# Reading a minibinder interface on a DUF7793 protein

The target is a DUF7793 domain-containing protein from a Flavobacteriales bacterium, possibly one domain of it: MSFTARTIDTRNATMALVAPGFIEQRFKPGVSLDRVGFEENRLVRHVLGGSGPYVMLSFFPEGIDFDLAVTSKDHFEPERGHSGLIALALIASDAMGVTIGKLYFSYFPPHFPARVFKEEASAREWLEQYRPS

The starting design is an 84-residue helical minibinder: SIITDDEIDALSVDEKKRTKRNLAYFIRRLAKEVKRLKRQVKINKKAGNKEIAKELTRAHEASKVFLATFKTIYRMVVKALAAS

A model of the two together, with the target as the first chain:
Amino acid sequence: MSFTARTIDTRNATMALVAPGFIEQRFKPGVSLDRVGFEENRLVRHVLGGSGPYVMLSFFPEGIDFDLAVTSKDHFEPERGHSGLIALALIASDAMGVTIGKLYFSYFPPHFPARVFKEEASAREWLEQYRPS
Amino acid sequence: SIITDDEIDALSVDEKKRTKRNLAYFIRRLAKEVKRLKRQVKINKKAGNKEIAKELTRAHEASKVFLATFKTIYRMVVKALAAS
Repeated sequence: MSFTARTIDTRNATMALVAPGFIEQRFKPGVSLDRVGFEENRLVRHVLGGSGPYVMLSFFPEGIDFDLAVTSKDHFEPERGHSGLIALALIASDAMGVTIGKLYFSYFPPHFPARVFKEEASAREWLEQYRPS
Repeated sequence: SIITDDEIDALSVDEKKRTKRNLAYFIRRLAKEVKRLKRQVKINKKAGNKEIAKELTRAHEASKVFLATFKTIYRMVVKALAAS
């Protein structure tokens, strides 16, 4: 077996390469999402997935809170032209998370497919069509 | 629409109440952020900081859209609670 799973903790999430080309990002309970945290997570994504390609499954925290500066910037823009991320599924378990996620992707459309889901199974099924093999 | 009336109606009463409270919290903070960004745009335009002012203008526009959307959803949740 040549694949080794890797996990890196950041200030706001557990980031894991759980299979070849597949990253899971699990925001910790009660965290406030901010620019520094998103920047740290972006760098860790690079460490885990390299030049890619990879998909990401991201789990929003329950009771989401965030620095308002997060909503004012396209956090995926720095990845254009050299990012390995080719699809993103965001799981939000409450209405606030769904609202934030959908509004963000509507206002700042990423250069790759991105979609919000309430159910993990639906998110994983959707991501499977983009999975590198 | 970002979230539909049907999606809101499907929420439990407790989740509707939590969503209302969370939206009220973010609306208060966003209203302050919109004002702050408007001031920062004005300051940086007067100072001749063209690239900074451009970035702040985009941030100000985004914050207004987020605020307006949260207000709309807040009203939808209030309506749904009143009907329950």

The site is largely helical. It includes the target's nonpolar L68, A95, M96, I100 and L103, aromatic Y104 and Y107, polar T71, S72 and T99, and charged R35 and K102, along with a loop running from I64 to D67. The binder meets it mainly with its second and third helices and its N-terminal segment.

Every structure and outcome here is a prediction, and none rests on a binding measurement. Each candidate is built on the current lead, the best design so far, and compared with it.

## 1. A59->P

What does A59->P do in the binder's third helix?

Result: Predicted binding is reduced. Alanine only grazes the target's S72, and proline sits more firmly against it. Proline also lacks the backbone NH that a helix uses for hydrogen bonding, so strain may outweigh the closer contact. The starting design remains the lead.

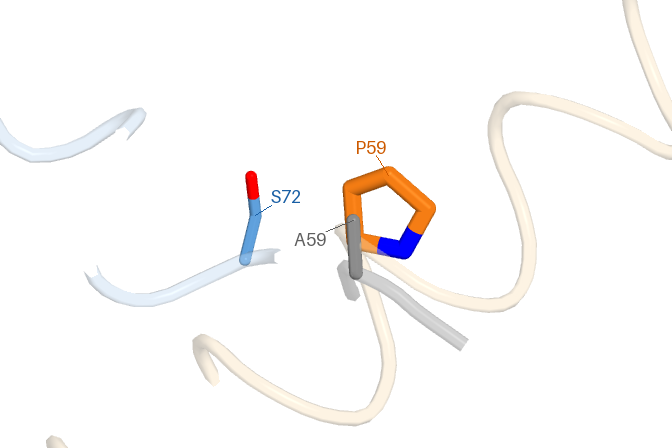
A59->P beside the target's S72, with the old side chain gray, the new one orange and target residues blue. In every panel, a dashed line is a polar contact in that particular model; the discussion ignores those that don't recur across predictions.

## 2. I2->E

How does the binder's N-terminal loop respond to I2->E?

Result: The modelled interaction gets much weaker, and the mutation is dropped. Isoleucine lies against the target's T99, K102 and L103, whereas the glutamate candidate cannot be placed reliably. Although K102 offers a positive charge, this spot probably needs nonpolar cover for L103 and the lysine's carbon chain.

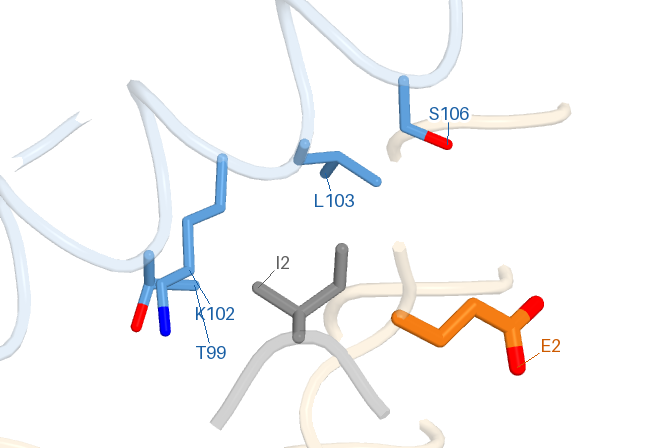
I2->E with the target's T99, K102, L103 and S106.

## 3. I3->L, N22->Y and R29->Y

What follows when I3->L in the loop joins N22->Y and R29->Y in the second helix?

Result: Predicted affinity is far lower, so none is kept. The binder adopts a different pose. Position 3 goes from brushing the target's A95 and T99 to resting on T99 and L103, while position 22 leaves M96 for T71, I100 and L103.

Binder R29 has a salt bridge to the target's D65, a hydrogen bond to the F66 backbone and contact with L68; tyrosine lies by S72 and Y107 instead. Losing that polar anchor may matter, but the mutations cannot be judged separately.

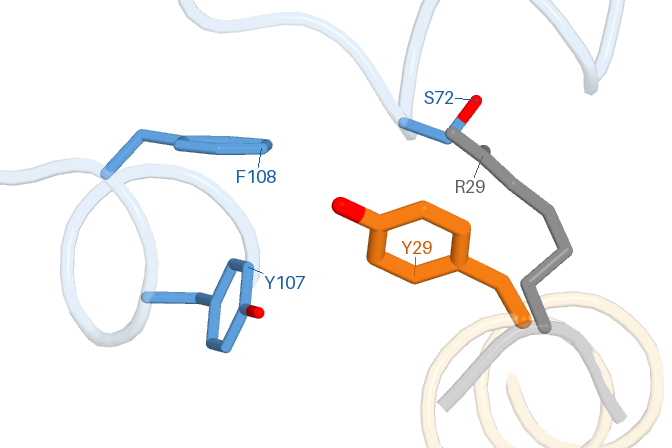
R29->Y near the target's S72, Y107 and F108, with the old binder laid onto the new pose.

## 4. I3->W

What about a larger side chain in the loop, I3->W?

Result: Predicted binding is essentially unchanged. Where isoleucine skims the target's A95 and T99, tryptophan leans on A95 and V98 and hydrogen-bonds to T99. Binder E15 and T19 also settle against A95, but the salt bridge from binder E7 to target K102 disappears. Gains and loss may cancel, and the lead keeps I3.

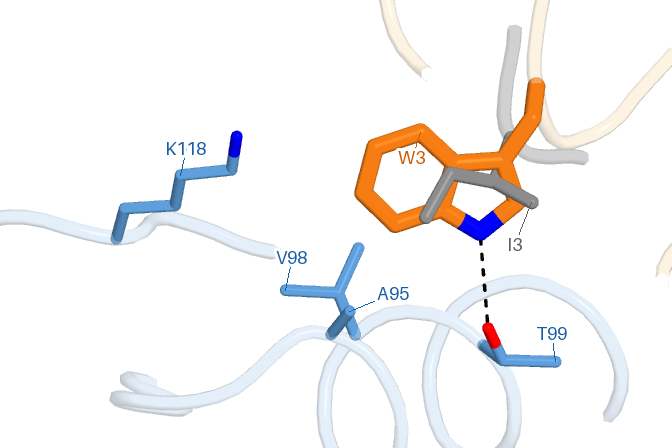
I3->W with the target's A95, V98, T99 and K118.

## 5. F26->Y

F26->Y adds a hydroxyl in the second helix. What is its effect?

Result: The candidate is about as likely to bind, by the model. Phenylalanine touches the target's D65, F66, M96 and I100. Tyrosine exchanges I100 for L68 and hydrogen-bonds to D65 and the backbone of I64 and F66. Meanwhile, binder Y25 and E33 lose their packing with D65 and L68, respectively. The new bonds may only repay those losses and the cost of shedding water. F26 stays.

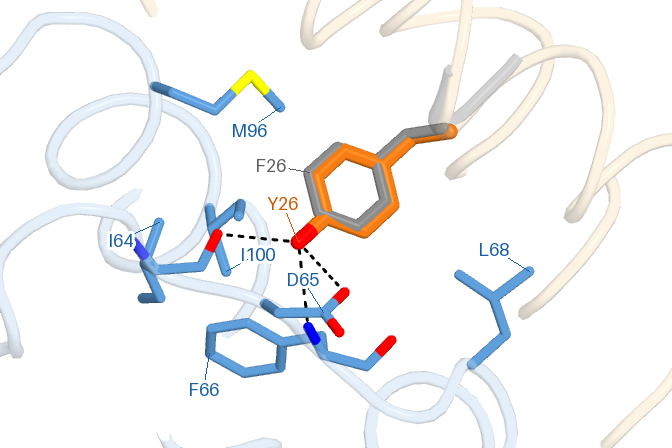
F26->Y among the target's I64, D65, F66, L68, M96 and I100.

## 6. N22->S

How does N22->S, one turn earlier, compare?

Result: Predicted binding is improved. Both asparagine and serine touch the target's M96, so the contacts do not explain the gain. Possibly a small side chain fits beside methionine more easily than a polar amide does. This candidate becomes the current lead.

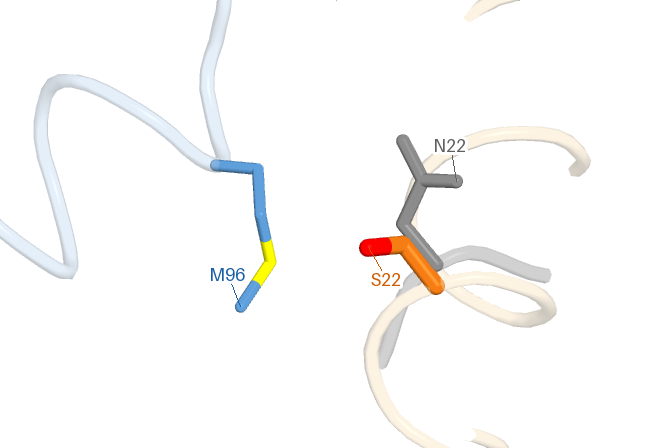
N22->S next to the target's M96.

## 7. Y25->R, A59->Q and A62->Y

What happens with Y25->R in the second helix, plus A59->Q and A62->Y in the third?

Result: Predicted affinity falls sharply, and all are discarded. Y25 rests against the target's D65, but arginine finds no lasting partner despite its opposite charge. Q59, like alanine, hardly reaches S72.

Binder A62 nestles against the target's S72, Y107 and F108, with its backbone hydrogen-bonded to Y107; tyrosine retains only F108. Binder R29 also loses L68, and binder F66 loses Y104. Crowding at 62 is a plausible cause, though it is not tested alone.

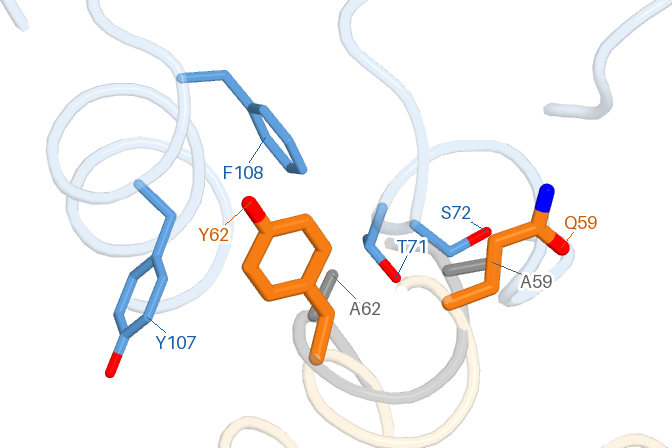
A62->Y and A59->Q with the target's T71, S72, Y107 and F108.

## 8. F70->V

What does F70->V mean for the third helix?

Result: The binder is much less likely to bind, by the model. Phenylalanine spans the target's M96, T99 and L103, and with valine no dependable binding arrangement emerges. Valine is nonpolar too, but is probably too short to fill this space and is less suited to a helix. The lead retains F70.

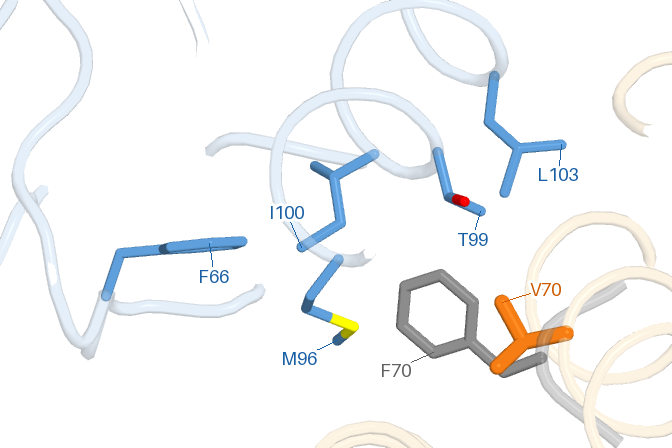
F70->V with the target's F66, M96, T99, I100 and L103.

## 9. F66->W

And F66->W, one turn back along that binder helix?

Result: The modelled interaction gets stronger. Phenylalanine contacts the target's T71, L103, Y104 and Y107. Tryptophan gives up Y107, keeps the others and reaches I100 and the target's own F66. Its larger ring seems to fill this mostly nonpolar hollow better. W66 joins S22 in the current lead.

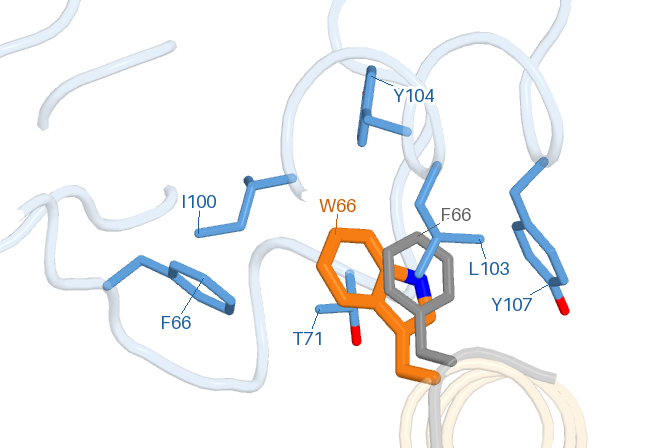
Binder F66->W among the target's F66, T71, I100, L103, Y104 and Y107.

## 10. S63->H

Does S63->H in the third helix make a difference?

Result: Predicted affinity holds about level. Serine has no persistent target contact, while histidine touches the target's L68 and hydrogen-bonds to its backbone. That bond may simply replace one with water. The mutation is not carried forward.

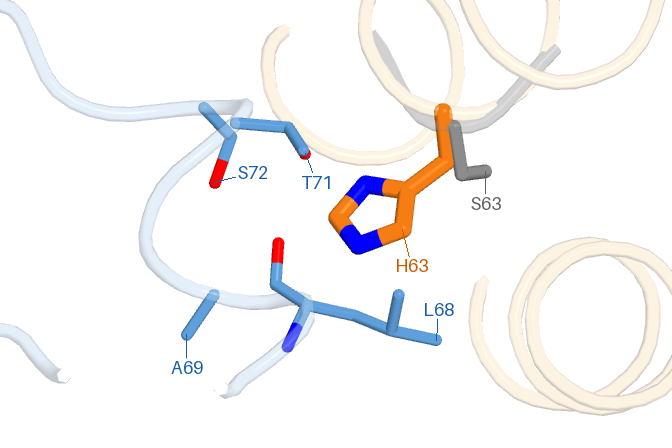
S63->H beside the target's L68, A69, T71 and S72.

## 11. T19->Q, L30->Y and Q40->L

How do T19->Q, L30->Y and Q40->L, all in the second helix, fare together?

Result: Predicted affinity is higher, and all three enter the current lead. T19 only brushes the target's A95 and M96; glutamine lies against both and hydrogen-bonds to T99 and the M96 backbone. Y30 preserves leucine's contact with L68 and adds a hydrogen bond to T71. Neither residue at 40 engages the target steadily.

Elsewhere, binder F26 gains contact with I100, while I2 loses T99, E15 loses a hydrogen bond to the A95 backbone, and W66 loses the target's F66. Longer side chains that combine packing with hydrogen bonding could explain the gain, but no single mutation can be credited.

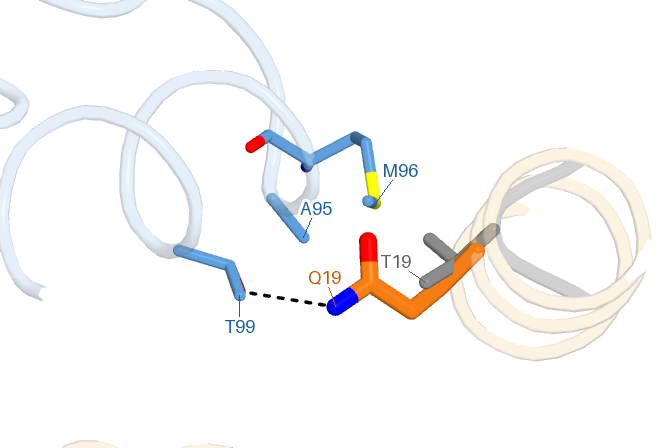
T19->Q with the target's A95, M96 and T99.

## 12. E7->R

What does reversing a charge in the first helix, E7->R, do?

Result: Predicted binding is reduced, so E7 stays. Glutamate forms a salt bridge with the target's K102, whereas arginine has no stable contact and is probably repelled by the lysine. Binder W66 gains a hydrogen bond to the T71 backbone, but I2 slips off L103 and F26 off I100.

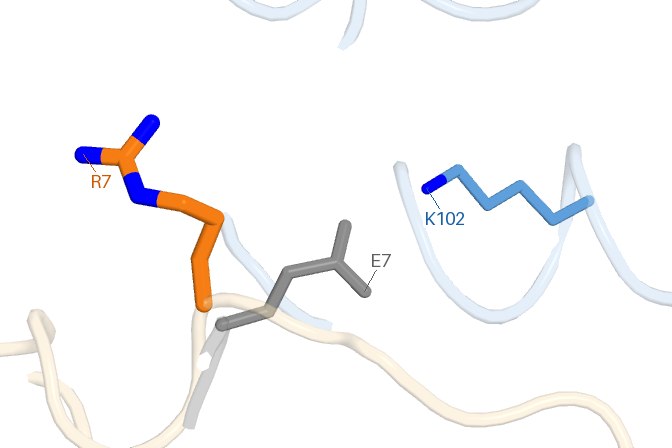
E7->R near the target's K102.

## 13. R29->F, E33->K and W66->M

What comes of combining R29->F and E33->K in the second helix with W66->M in the third?

Result: The modelled interaction is far weaker, and the lead stands. In the lead, R29 grips the target's D65 and F66 backbone, R29 and E33 flank L68, and W66 sits among T71, I100, L103 and Y104. The candidate has no trustworthy pose. Removing both a salt bridge and a large ring is a likely cause, though each mutation's share is unknown.

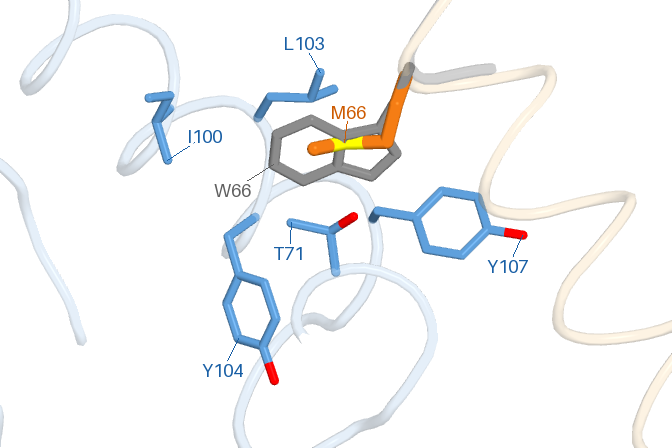
W66->M with the target's T71, I100, L103, Y104 and Y107, the variant laid onto the earlier design's pose.

## 14. E33->L, A62->V and T69->V

How does the interface take E33->L in the second helix with A62->V and T69->V in the third?

Result: Predicted binding drops steeply, and none is retained. The packing partners persist: the target's L68 for position 33, S72 and Y107 for 62, and L103 for 69. Binder I2 even gains T99, and Y30 gains the target's F66.

However, the backbone hydrogen bond from 62 to Y107 is lost, as is the salt bridge between binder E55 and target R35. Branched valine may push this end of the helix away, although the grouped mutations leave that uncertain.

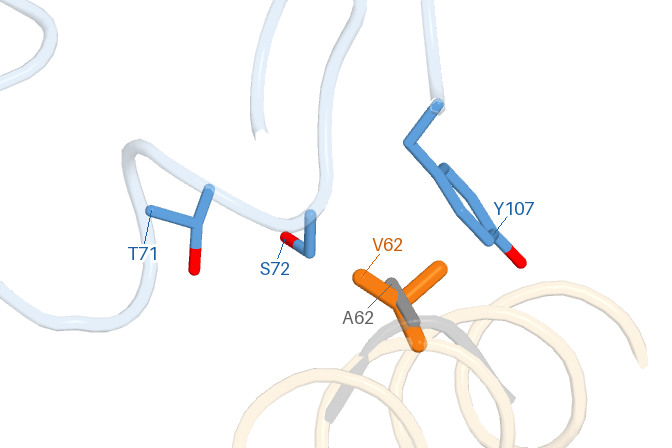
A62->V with the target's T71, S72 and Y107.

## 15. F26->L, R29->H and V65->A

What is the effect of F26->L and R29->H in the second helix with V65->A in the third?

Result: This candidate is far less likely to bind, by the model, and is set aside. Its placement is too uncertain to assign contacts. In the lead, F26 covers the target's F66, L68, M96 and I100, R29 pairs with D65, and V65 touches Y107. Each replacement is smaller and histidine is usually neutral, so packing and charge pairing may both suffer.

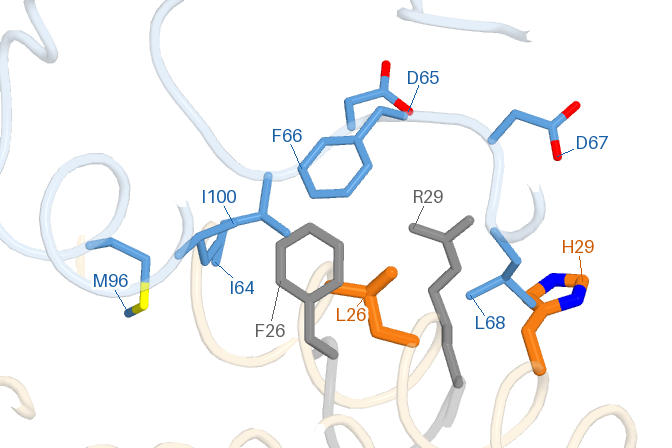
F26->L and R29->H with the target's I64, D65, F66, D67, L68, M96 and I100.

## 16. A59->N

What does A59->N bring to the third helix?

Result: Predicted binding is about the same, and A59 remains. Alanine scarcely meets the target's S72; asparagine rests against it and hydrogen-bonds to both S72 and R35. Binder W66 also bonds to the T71 backbone. At the interface's edge, competition from water may leave such bonds worth little.

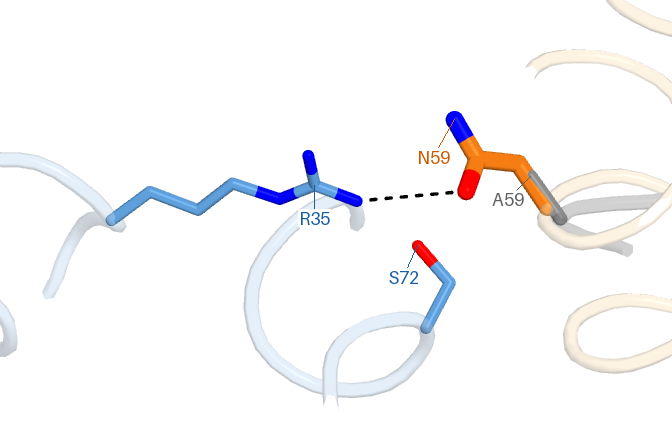
A59->N with the target's R35 and S72.

## 17. I2->Y

How does an aromatic residue fare in the N-terminal loop, with I2->Y?

Result: Predicted affinity is lower, and I2 is kept. Isoleucine lies against the target's K102 and L103. Tyrosine holds L103 but trades K102 for contact and a hydrogen bond with S106. Binder Y30 gains the target's F66 and W66 bonds to the T71 backbone, yet F70 loses T99. Together with the glutamate result, this suggests a compact nonpolar residue fits best here.

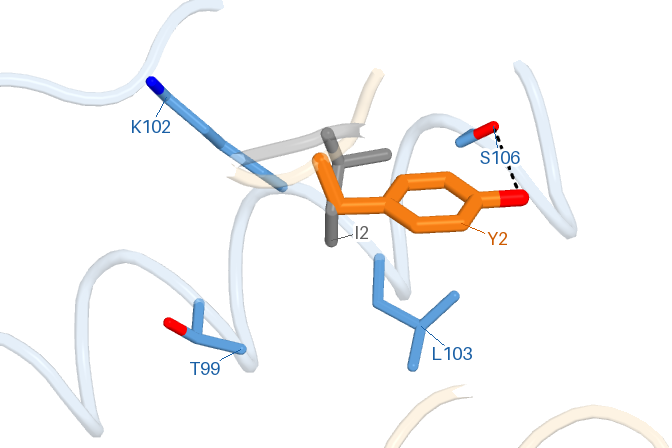
I2->Y with the target's T99, K102, L103 and S106.

## What this target wants from a binder

The best design is candidate 11, carrying T19->Q, N22->S, L30->Y, Q40->L and F66->W. Its predicted binding is far better than the starting design's, and its interface is modelled with confidence.

Its sequence is: SIITDDEIDALSVDEKKRQKRSLAYFIRRYAKEVKRLKRLVKINKKAGNKEIAKELTRAHEASKVWLATFKTIYRMVVKALAAS

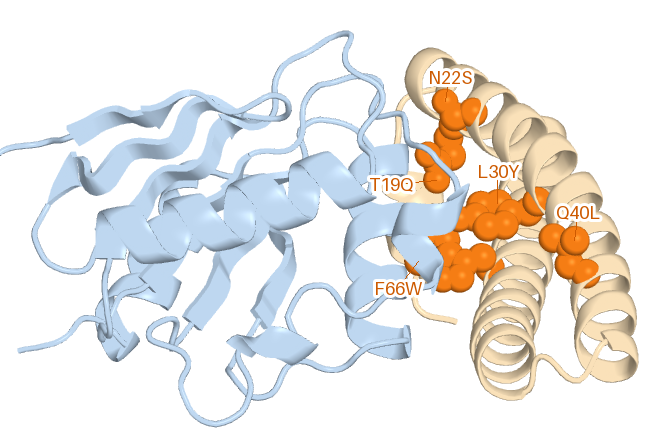
The whole final complex, with the target pale blue, the binder pale orange and side chains that differ from the start as orange spheres.

The predictions favor an aromatic core on the binder: W66 against the target's I100, L103 and Y104, F70 over M96 and T99, and phenylalanine or tyrosine at 26 beside the target's loop. Around it, they favor compact, nonpolar I2 near L103, small S22 beside M96 and acidic E7 opposite K102.

Other preferences rest on grouped mutations and are less certain. They include binder R29 paired with the target's D65, small A62 against Y107, and Q19 and Y30 hydrogen-bonding to T99 and T71.

The predictions argue against valine at binder position 70, glutamate or tyrosine at 2, arginine at 7 and proline at 59. Extra hydrogen bonds from positions 3, 26, 59 and 63 bring no clear predicted gain, so a new contact is best weighed against the packing and charge pairs it may disturb.